# A nanobody against the helical face of ClpS

This site on ClpS, the ATP-dependent Clp protease adapter protein, poses a problem of mixed chemistry. Its helices present aliphatic and aromatic side chains right beside acids and amides, so a binder has to cover the greasy parts without burying polar groups unpaired. Nothing here is measured at the bench: the structures and the effects on binding are all computed.

The target sequence is: MGLMNSATLPRADEDVDTRRAPETPWQTVVWNDPVNLMSYVTHVFRTYFGFSAQRAESLMLAVHHEGHAVVAEGAREQMELHVHAMHDYGLSATVRKAPE

The starting nanobody is: QVQLQESGGGLVQAGGSLRLSCAASGNISSSDIMGWYRQAPGKEREFVAGITGRGIPVYADSVKGRFTISRDNAKNTVYLQMNSLKPEDTAVYYCAVHKRNPDGTGPGGSYWGQGTQVTVSS

This is the structural model for those sequences.
């Protein structure tokens, strides 16, 4: 179940302006998890997102020390896809609107 | 800047199979994420399956074990093999391309096809 996007989904009567004008980006947030090793989290970030070793480690440390990290930003549907992927890897993740 | 055309939808009996295809053209890269979403009447569009540029498949729980996503980068085409279909799978299926910034920062763009109807009768 997803939140109704106000304007963006194509149909027979496409609304071009809303499809091409992202309002507030959505975020995929990965949350700290005491079960998963730090090296495993880094591995997932490198493997799935294709981040450099340095970027993946920086994000993993944010998850570990700050309790969470934003790992992606963009359209809600894409962020939901990432959440499903993180769950498949055994990580805790959610979608949220980016703060203004 | 990306055009998507779905095909392969139709009417099928429960337990049957269908294979959806989506051909992408325009400004598309093998690193872009491709996916399938569906919308049943009166419901919100929901994620079905996605596949990353590196070939990592991702599935919604409701379709795991029954659906398989794949892509052919040479043809810029994504496929959804749907087996063991249920009436609950009845929906318009939309193909999507999610553009990805090289460093993963900032919003990319998402492009959508027109949809193809899948109807599963009991």
């Amino acid at each position: 179940m997803g939140l109704m996007n106000s304007a963006t989904l194509p149909r027979a009567d496409e609304d071009v302006d809303t499809r091409r004008a992202p309002e507030t980006p959505w975020q995929t947030v990965v949350w700290n998890d005491p079960v998963n090793l730090m090296s495993y989290v880094t591995h997932v970030f490198r493997t799935y997102f294709g981040f450099s070793a340095q970027r993946a480690e920086s994000l993993m440390l944010a998850v570990h020390h700050e309790g969470h990290a934003v790992v992606a930003e963009g359209a809600r549907e894409q962020m939901e896809l990432h959440v499903h992927a993180m769950h498949d890897y055994g990580l805790s993740a959610t979608v949220r609107k980016a703060p203004e | 800047q990306v055009q998507l055309q779905e095909s392969g939808g139709g009417l099928v009996q429960a337990g049957g199979s269908l294979r959806l295809s989506c051909a992408a053209s325009g400004n598309i890269s093998s690193s872009d994420i491709m996916g399938w979403y569906r919308q049943a009447p009166g419901k919100e569009r929901e994620f079905v399956a996605g596949i990353t540029g590196r070939g990592i498949p991702v599935y919604a729980d409701s379709v795991k074990g029954r659906f398989t996503i794949s892509r052919d980068n040479a043809k810029n085409t994504v496929y959804l093999q749907m087996n063991s279909l249920k009436p609950e799978d009845t929906a318009v299926y939309y193909c999507a391309v999610h553009k990805r910034n090289p460093d993963g920062t900032g919003p990319g763009g998402s492009y959508w096809g027109q949809g193809t109807q899948v109807t599963v009768s009991s």

Numbering runs sequentially along each chain, without an antibody scheme. In the starting model, the nanobody's framework does much of the work. Its Tyr37 and Trp112 lie against target Glu77, with Tyr37 also hydrogen-bonding to that residue's backbone. Its Phe47 covers target Leu81 and His84, and its Lys64 forms a salt bridge with target Asp88. From the loops, Thr52 rests on target Tyr48, and Arg100 hydrogen-bonds to the backbone of target Phe49.

## CDR2 and the helices

Trial 1 combines Tyr59Arg in CDR2 with His98Ser in CDR3. Tyr59 grazes target His84 and Asp88, while His98 rests against target Gln78. The prediction is a large regression from the starting design, and no reliable bound arrangement emerges. Both mutations remove a ring from the interface, but either could be responsible.

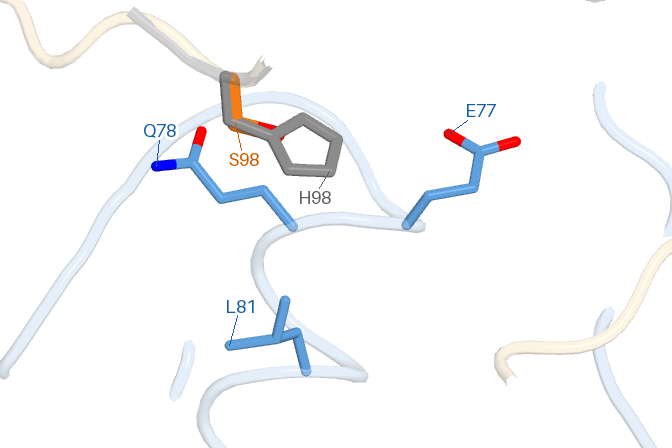
His98Ser is overlaid on the starting pose near Glu77, Gln78 and Leu81, with the old side chain gray, the new one orange and target residues blue. Dashes in these pictures mark polar contacts in a single prediction; the text follows the consensus of the predictions, so the two can differ.

Trial 2 returns to the start and makes Pro57Thr and Tyr59Phe. Pro57 has no lasting contact with the target, and Tyr59 has only its light touch on His84 and Asp88. The binder bearing this pair is predicted to engage ClpS more tightly, and it becomes the best design so far. Thr57 now brushes target Asp88, while Phe59 keeps the tyrosine's contacts. So small a difference hardly explains the gain. Replacing the proline may relax the backbone, or losing the hydroxyl may help the ring settle, but the two cannot be separated.

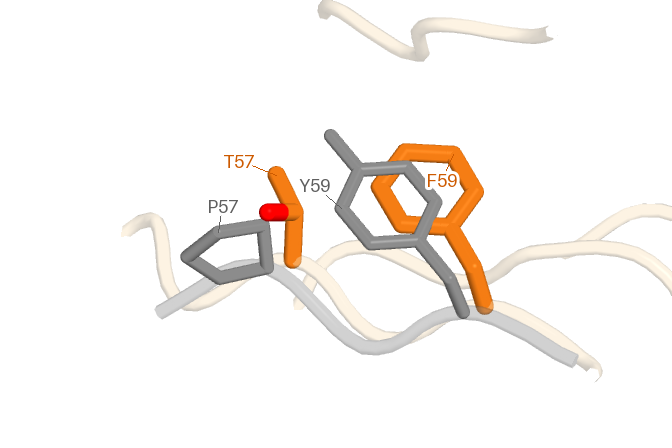
Pro57Thr and Tyr59Phe are shown, with no target residue close enough to draw.

Trial 3, built like the following trials on the Thr57/Phe59 design, pairs Val58Ile with Thr105Glu. Val58 sits on target His84 and Ala85, whereas Thr105 in CDR3 has no steady partner. Computed against the best design so far, the outcome is strongly negative, with no dependable pose. An extra carbon could crowd the helix, or the new acid could disturb CDR3.

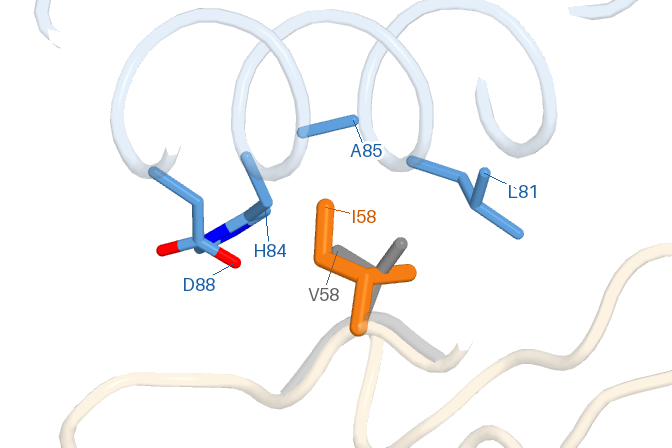
Val58Ile is placed on the earlier pose beside target Leu81, His84, Ala85 and Asp88.

## The CDR3 loop

Trial 4 is Gly104Leu alone, at a glycine that just reaches target Arg55. This variant probably binds much worse, and the model cannot place it with confidence. Glycine permits turns that other residues strain to make, so leucine may distort the loop or simply lack room.

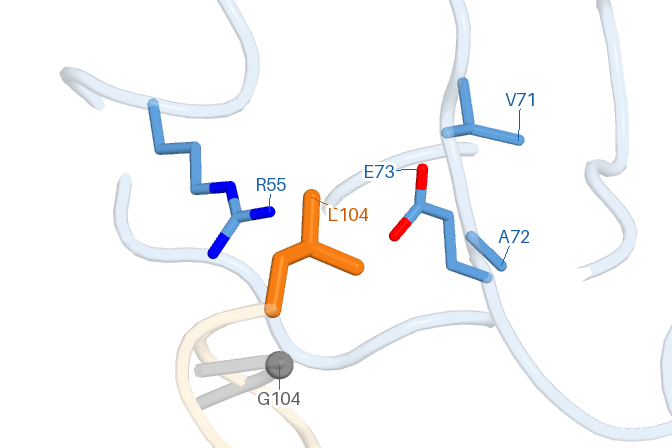
Gly104Leu is overlaid on the earlier pose near target Arg55, Val71, Ala72 and Glu73.

Trial 5 makes Gly109Asp, replacing a residue with no persistent target contact. Here the prediction is a steep step back from the best design so far, without a settled complex. No lost contact accounts for it. The loop may need glycine's flexibility or small size, and an acid near target Glu23 could add repulsion.

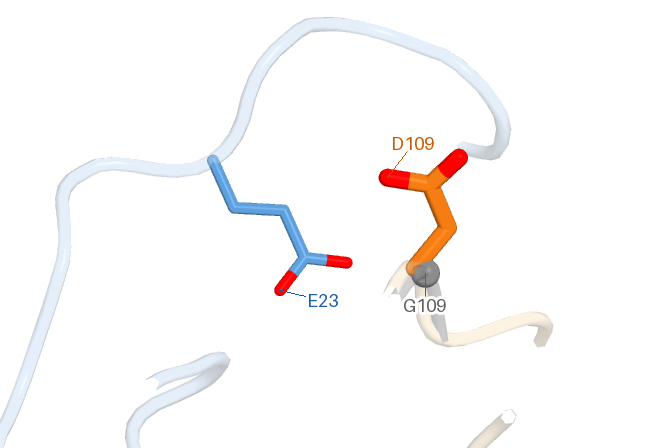
Gly109Asp is shown on the earlier pose with target Glu23.

Trial 6 is Tyr111Asn, where the tyrosine lightly touches target Arg19. The binder carrying it is expected to hold ClpS far less tightly and has no convincing pose. That is a heavy cost for so slight a contact, which suggests that the ring may also support the base of CDR3.

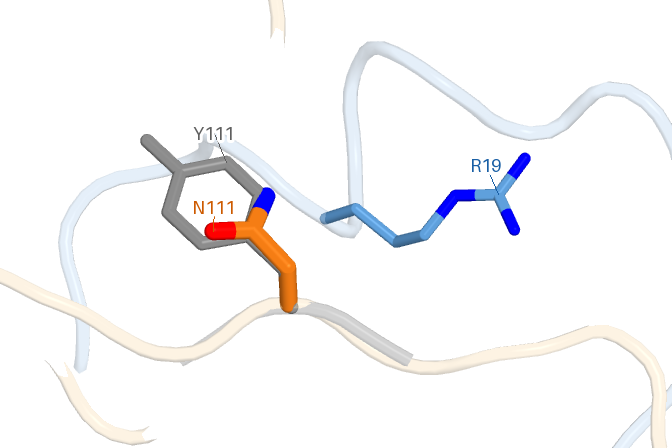
Tyr111Asn is placed on the earlier pose next to target Arg19.

## Around the nanobody's Val58 and Phe59

Trial 7 joins Ile33Phe in CDR1 to Val58Glu. Ile33 lies against target Leu81, and Val58 against His84 and Ala85. The computed result is sharply unfavorable, leaving no trustworthy contacts to inspect. Glutamate would bring charge onto a partly nonpolar patch near target Asp88, and phenylalanine may be too bulky for its place. Either could be enough.

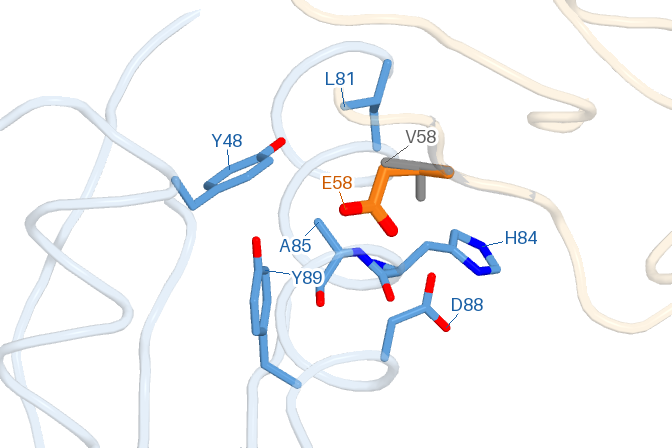
Val58Glu is overlaid on the earlier pose among target Tyr48, Leu81, His84, Ala85, Asp88 and Tyr89.

Trial 8 tries Val58Ile again, now with Gly109Arg. The valine contacts target His84 and Ala85, and the glycine has no regular partner. This variant is predicted to bind far worse, with its placement unresolved. Isoleucine has now appeared in two poor pairs, but Gly109 has already proved sensitive by itself, so the blame remains open.

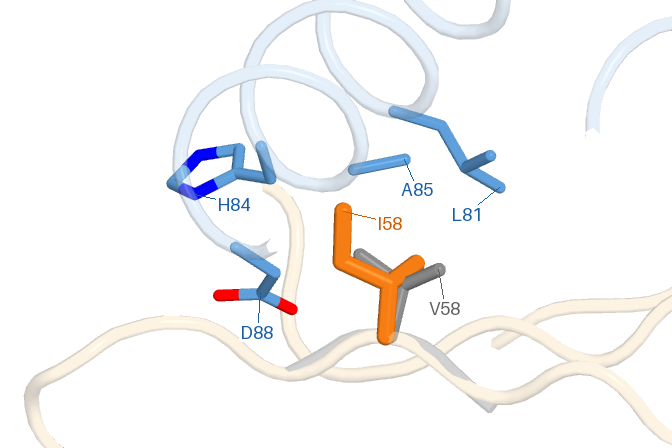
Val58Ile is shown on the earlier pose with target Leu81, His84, Ala85 and Asp88.

Trial 9 combines Phe59Asn, at the ring skimming target His84 and Asp88, with Gly109Glu, at the glycine that makes no steady contact. The modelled binding falls far below that of the best design so far, and no clear pose is found. Acidic and basic replacements for Gly109 have both accompanied large losses, which fits a need for glycine better than a charge preference. Losing the ring could matter just as much here.

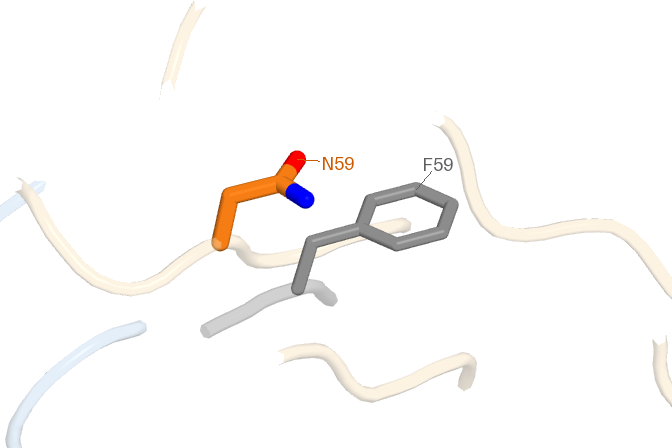
Phe59Asn is shown, with no target residue within drawing distance.

Trial 10 makes Thr57Ser and Phe59Ser. Both original residues brush target Asp88, and Phe59 also reaches His84. The binder with both serines is predicted to engage much more weakly, in no well-defined orientation. Losing a whole ring is a bigger change than losing a methyl group, although this pair cannot show which matters.

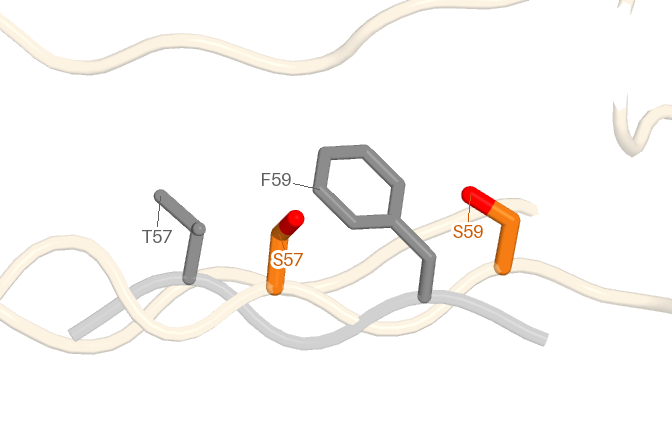
Thr57Ser and Phe59Ser are shown, with no target residue near enough to include.

## The rim of the interface

Trial 11 pairs Lys99Arg with Tyr111Leu in CDR3. Lys99 makes glancing contact with target Gln78, as Tyr111 does with Arg19. The calculation comes out heavily against the pair and gives no secure pose. Arginine keeps the charge and leucine keeps some hydrophobic bulk, so shape may matter at one or both positions. The result is consistent with a need for the ring at 111.

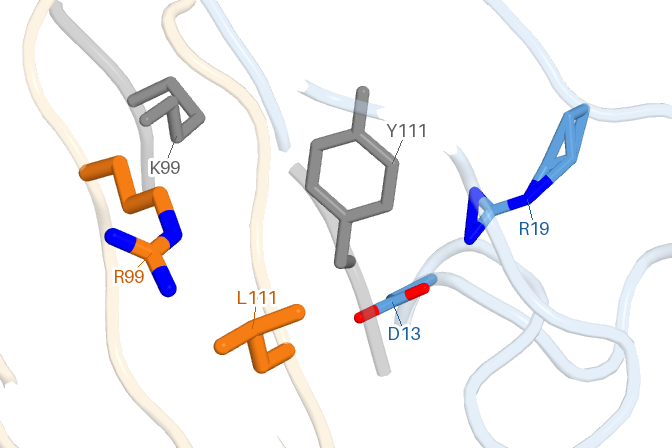
Lys99Arg and Tyr111Leu are shown with target Asp13 and Arg19.

Trial 12 changes that lysine alone, with Lys99Leu, at the edge of target Gln78. The variant probably binds far worse, and its docking is uncertain. The faint original contact does little to explain this. Lysine's slender, flexible chain and terminal charge may suit this part of the loop in a way that branched, nonpolar leucine does not.

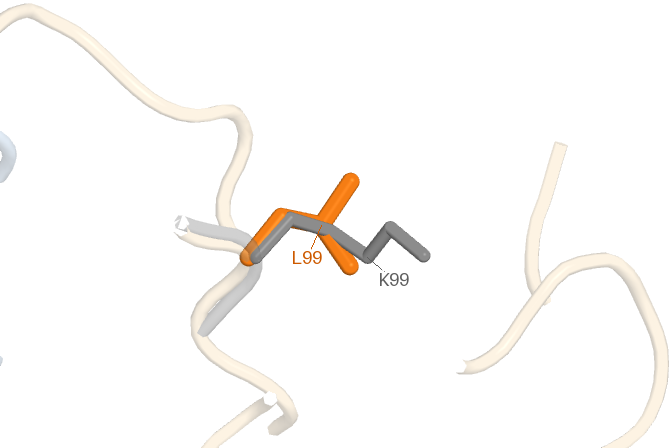
Lys99Leu is overlaid on the earlier pose, with no target residue close enough to draw.

Trial 13 isolates Phe59Ser, at the light contact with target His84 and Asp88. The prediction is a major regression from the best design so far, again without a credible complex. This mutation is therefore enough to account for the loss in trial 10. Tyrosine and phenylalanine both work here, while arginine, asparagine and serine occur only in poor variants, so the ring plausibly braces the end of CDR2.

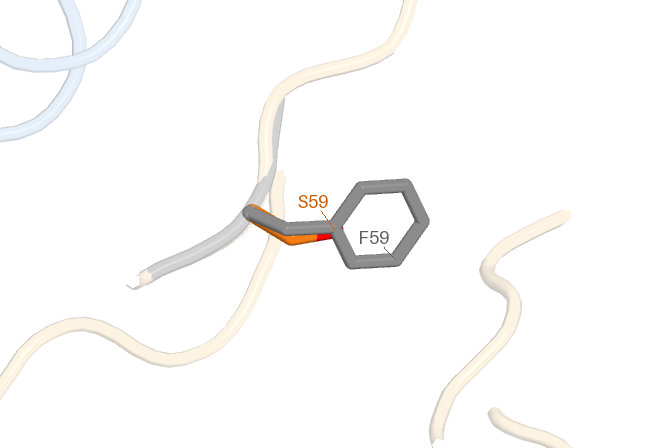
Phe59Ser is placed on the earlier pose, with no target residue in drawing range.

## Facing the target's Tyr48, Leu81 and Gln78

Trial 14 makes Ile33Ser and Ile56Phe, replacing side chains that rest on target Leu81 and Tyr48, respectively. The resulting binder is expected to engage far less tightly, and the model does not settle on a pose. Serine would give up nonpolar cover on the leucine, while phenylalanine might not fit against the tyrosine. Neither effect is isolated.

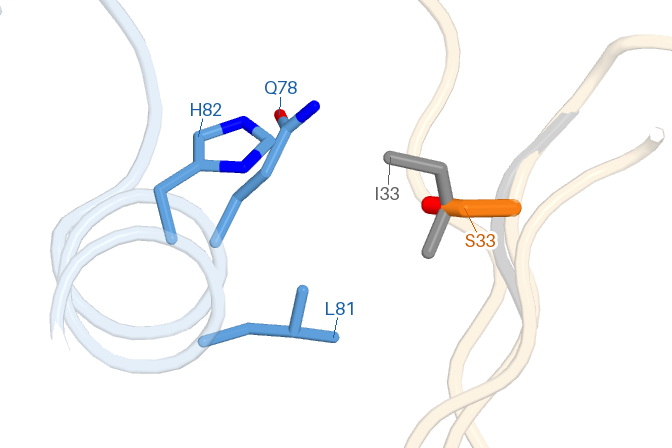
Ile33Ser is overlaid on the earlier pose near target Gln78, Leu81 and His82.

Trial 15 combines Ile56Arg with Ser110Thr. Ile56 leans on target Tyr48, and Ser110 just touches target Arg19 and Ala75. The computed effect on binding is strongly negative, with no reliable interface. Arginine, like phenylalanine, may be too large for the isoleucine's place, but threonine's added methyl could equally upset CDR3.

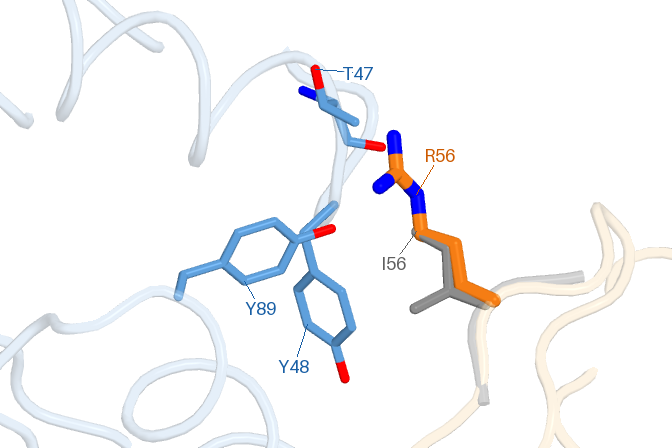
Ile56Arg is shown on the earlier pose beside target Thr47, Tyr48 and Tyr89.

Trial 16 is His98Phe alone. In the best design so far, the histidine lies against target Glu77 and Gln78. The variant is predicted to bind better, and the mutation is kept. Phe98 contacts the same residues, and the nanobody shifts on the target. A larger, nonpolar ring may cover their aliphatic stems more fully without burying histidine's polar nitrogens, though the shift means some of the gain could arise elsewhere.

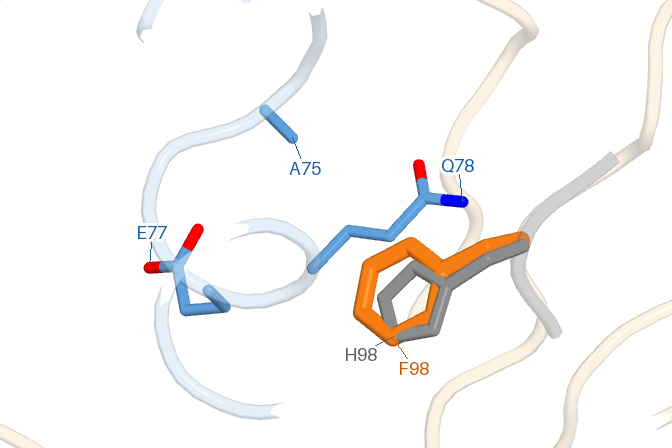
His98Phe is shown with target Ala75, Glu77 and Gln78.

## What ClpS wants from a binder

The best design overall carries Pro57Thr, Tyr59Phe and His98Phe. It is predicted to bind far better than the start, with a confidently modelled interface.

Its sequence is: QVQLQESGGGLVQAGGSLRLSCAASGNISSSDIMGWYRQAPGKEREFVAGITGRGITVFADSVKGRFTISRDNAKNTVYLQMNSLKPEDTAVYYCAVFKRNPDGTGPGGSYWGQGTQVTVSS

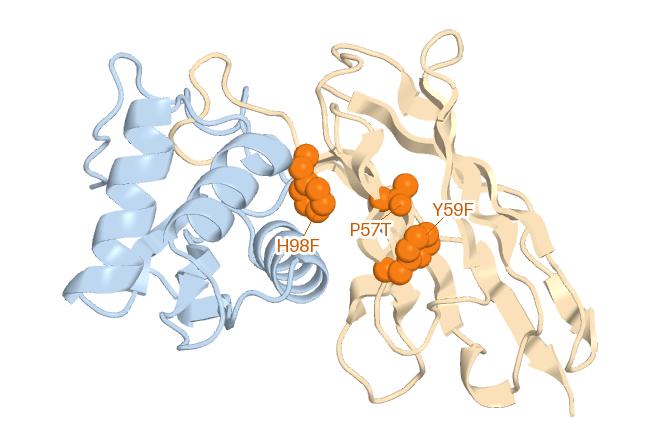
The whole final complex has the target in pale blue, the binder in pale orange and the side chains that differ from the start as orange spheres.

Compared with the start, the nanobody gains hydrogen bonds from Arg54 to the backbone of target Thr47 and from Ser110 to target Glu23, and its Pro107 lies against target Gly74. Its Ile33 is no longer among the main contacts.

The predictions favor an aromatic core, with the binder's Tyr37, Phe98 and Trp112 around target Glu77 and its Phe47 over target Leu81 and His84. Compact binder side chains flank that core: Thr52 and Ile56 on target Tyr48, and Val58 on target His84 and Ala85. Polar anchors include the binder's Lys64 at target Asp88 and its Arg54 and Arg100 at the target backbone. Of these positions, only 98 is tested alone, so the rest are supported mainly by their modelled contacts.

At the binder's rim, the predictions favor a ring at 59, alongside Thr57, and keeping Lys99, Gly104, Gly109 and Tyr111. They argue against trading those rings for small polar groups, putting leucine at 99, or adding side chains to those glycines, even where the original residue scarcely meets ClpS.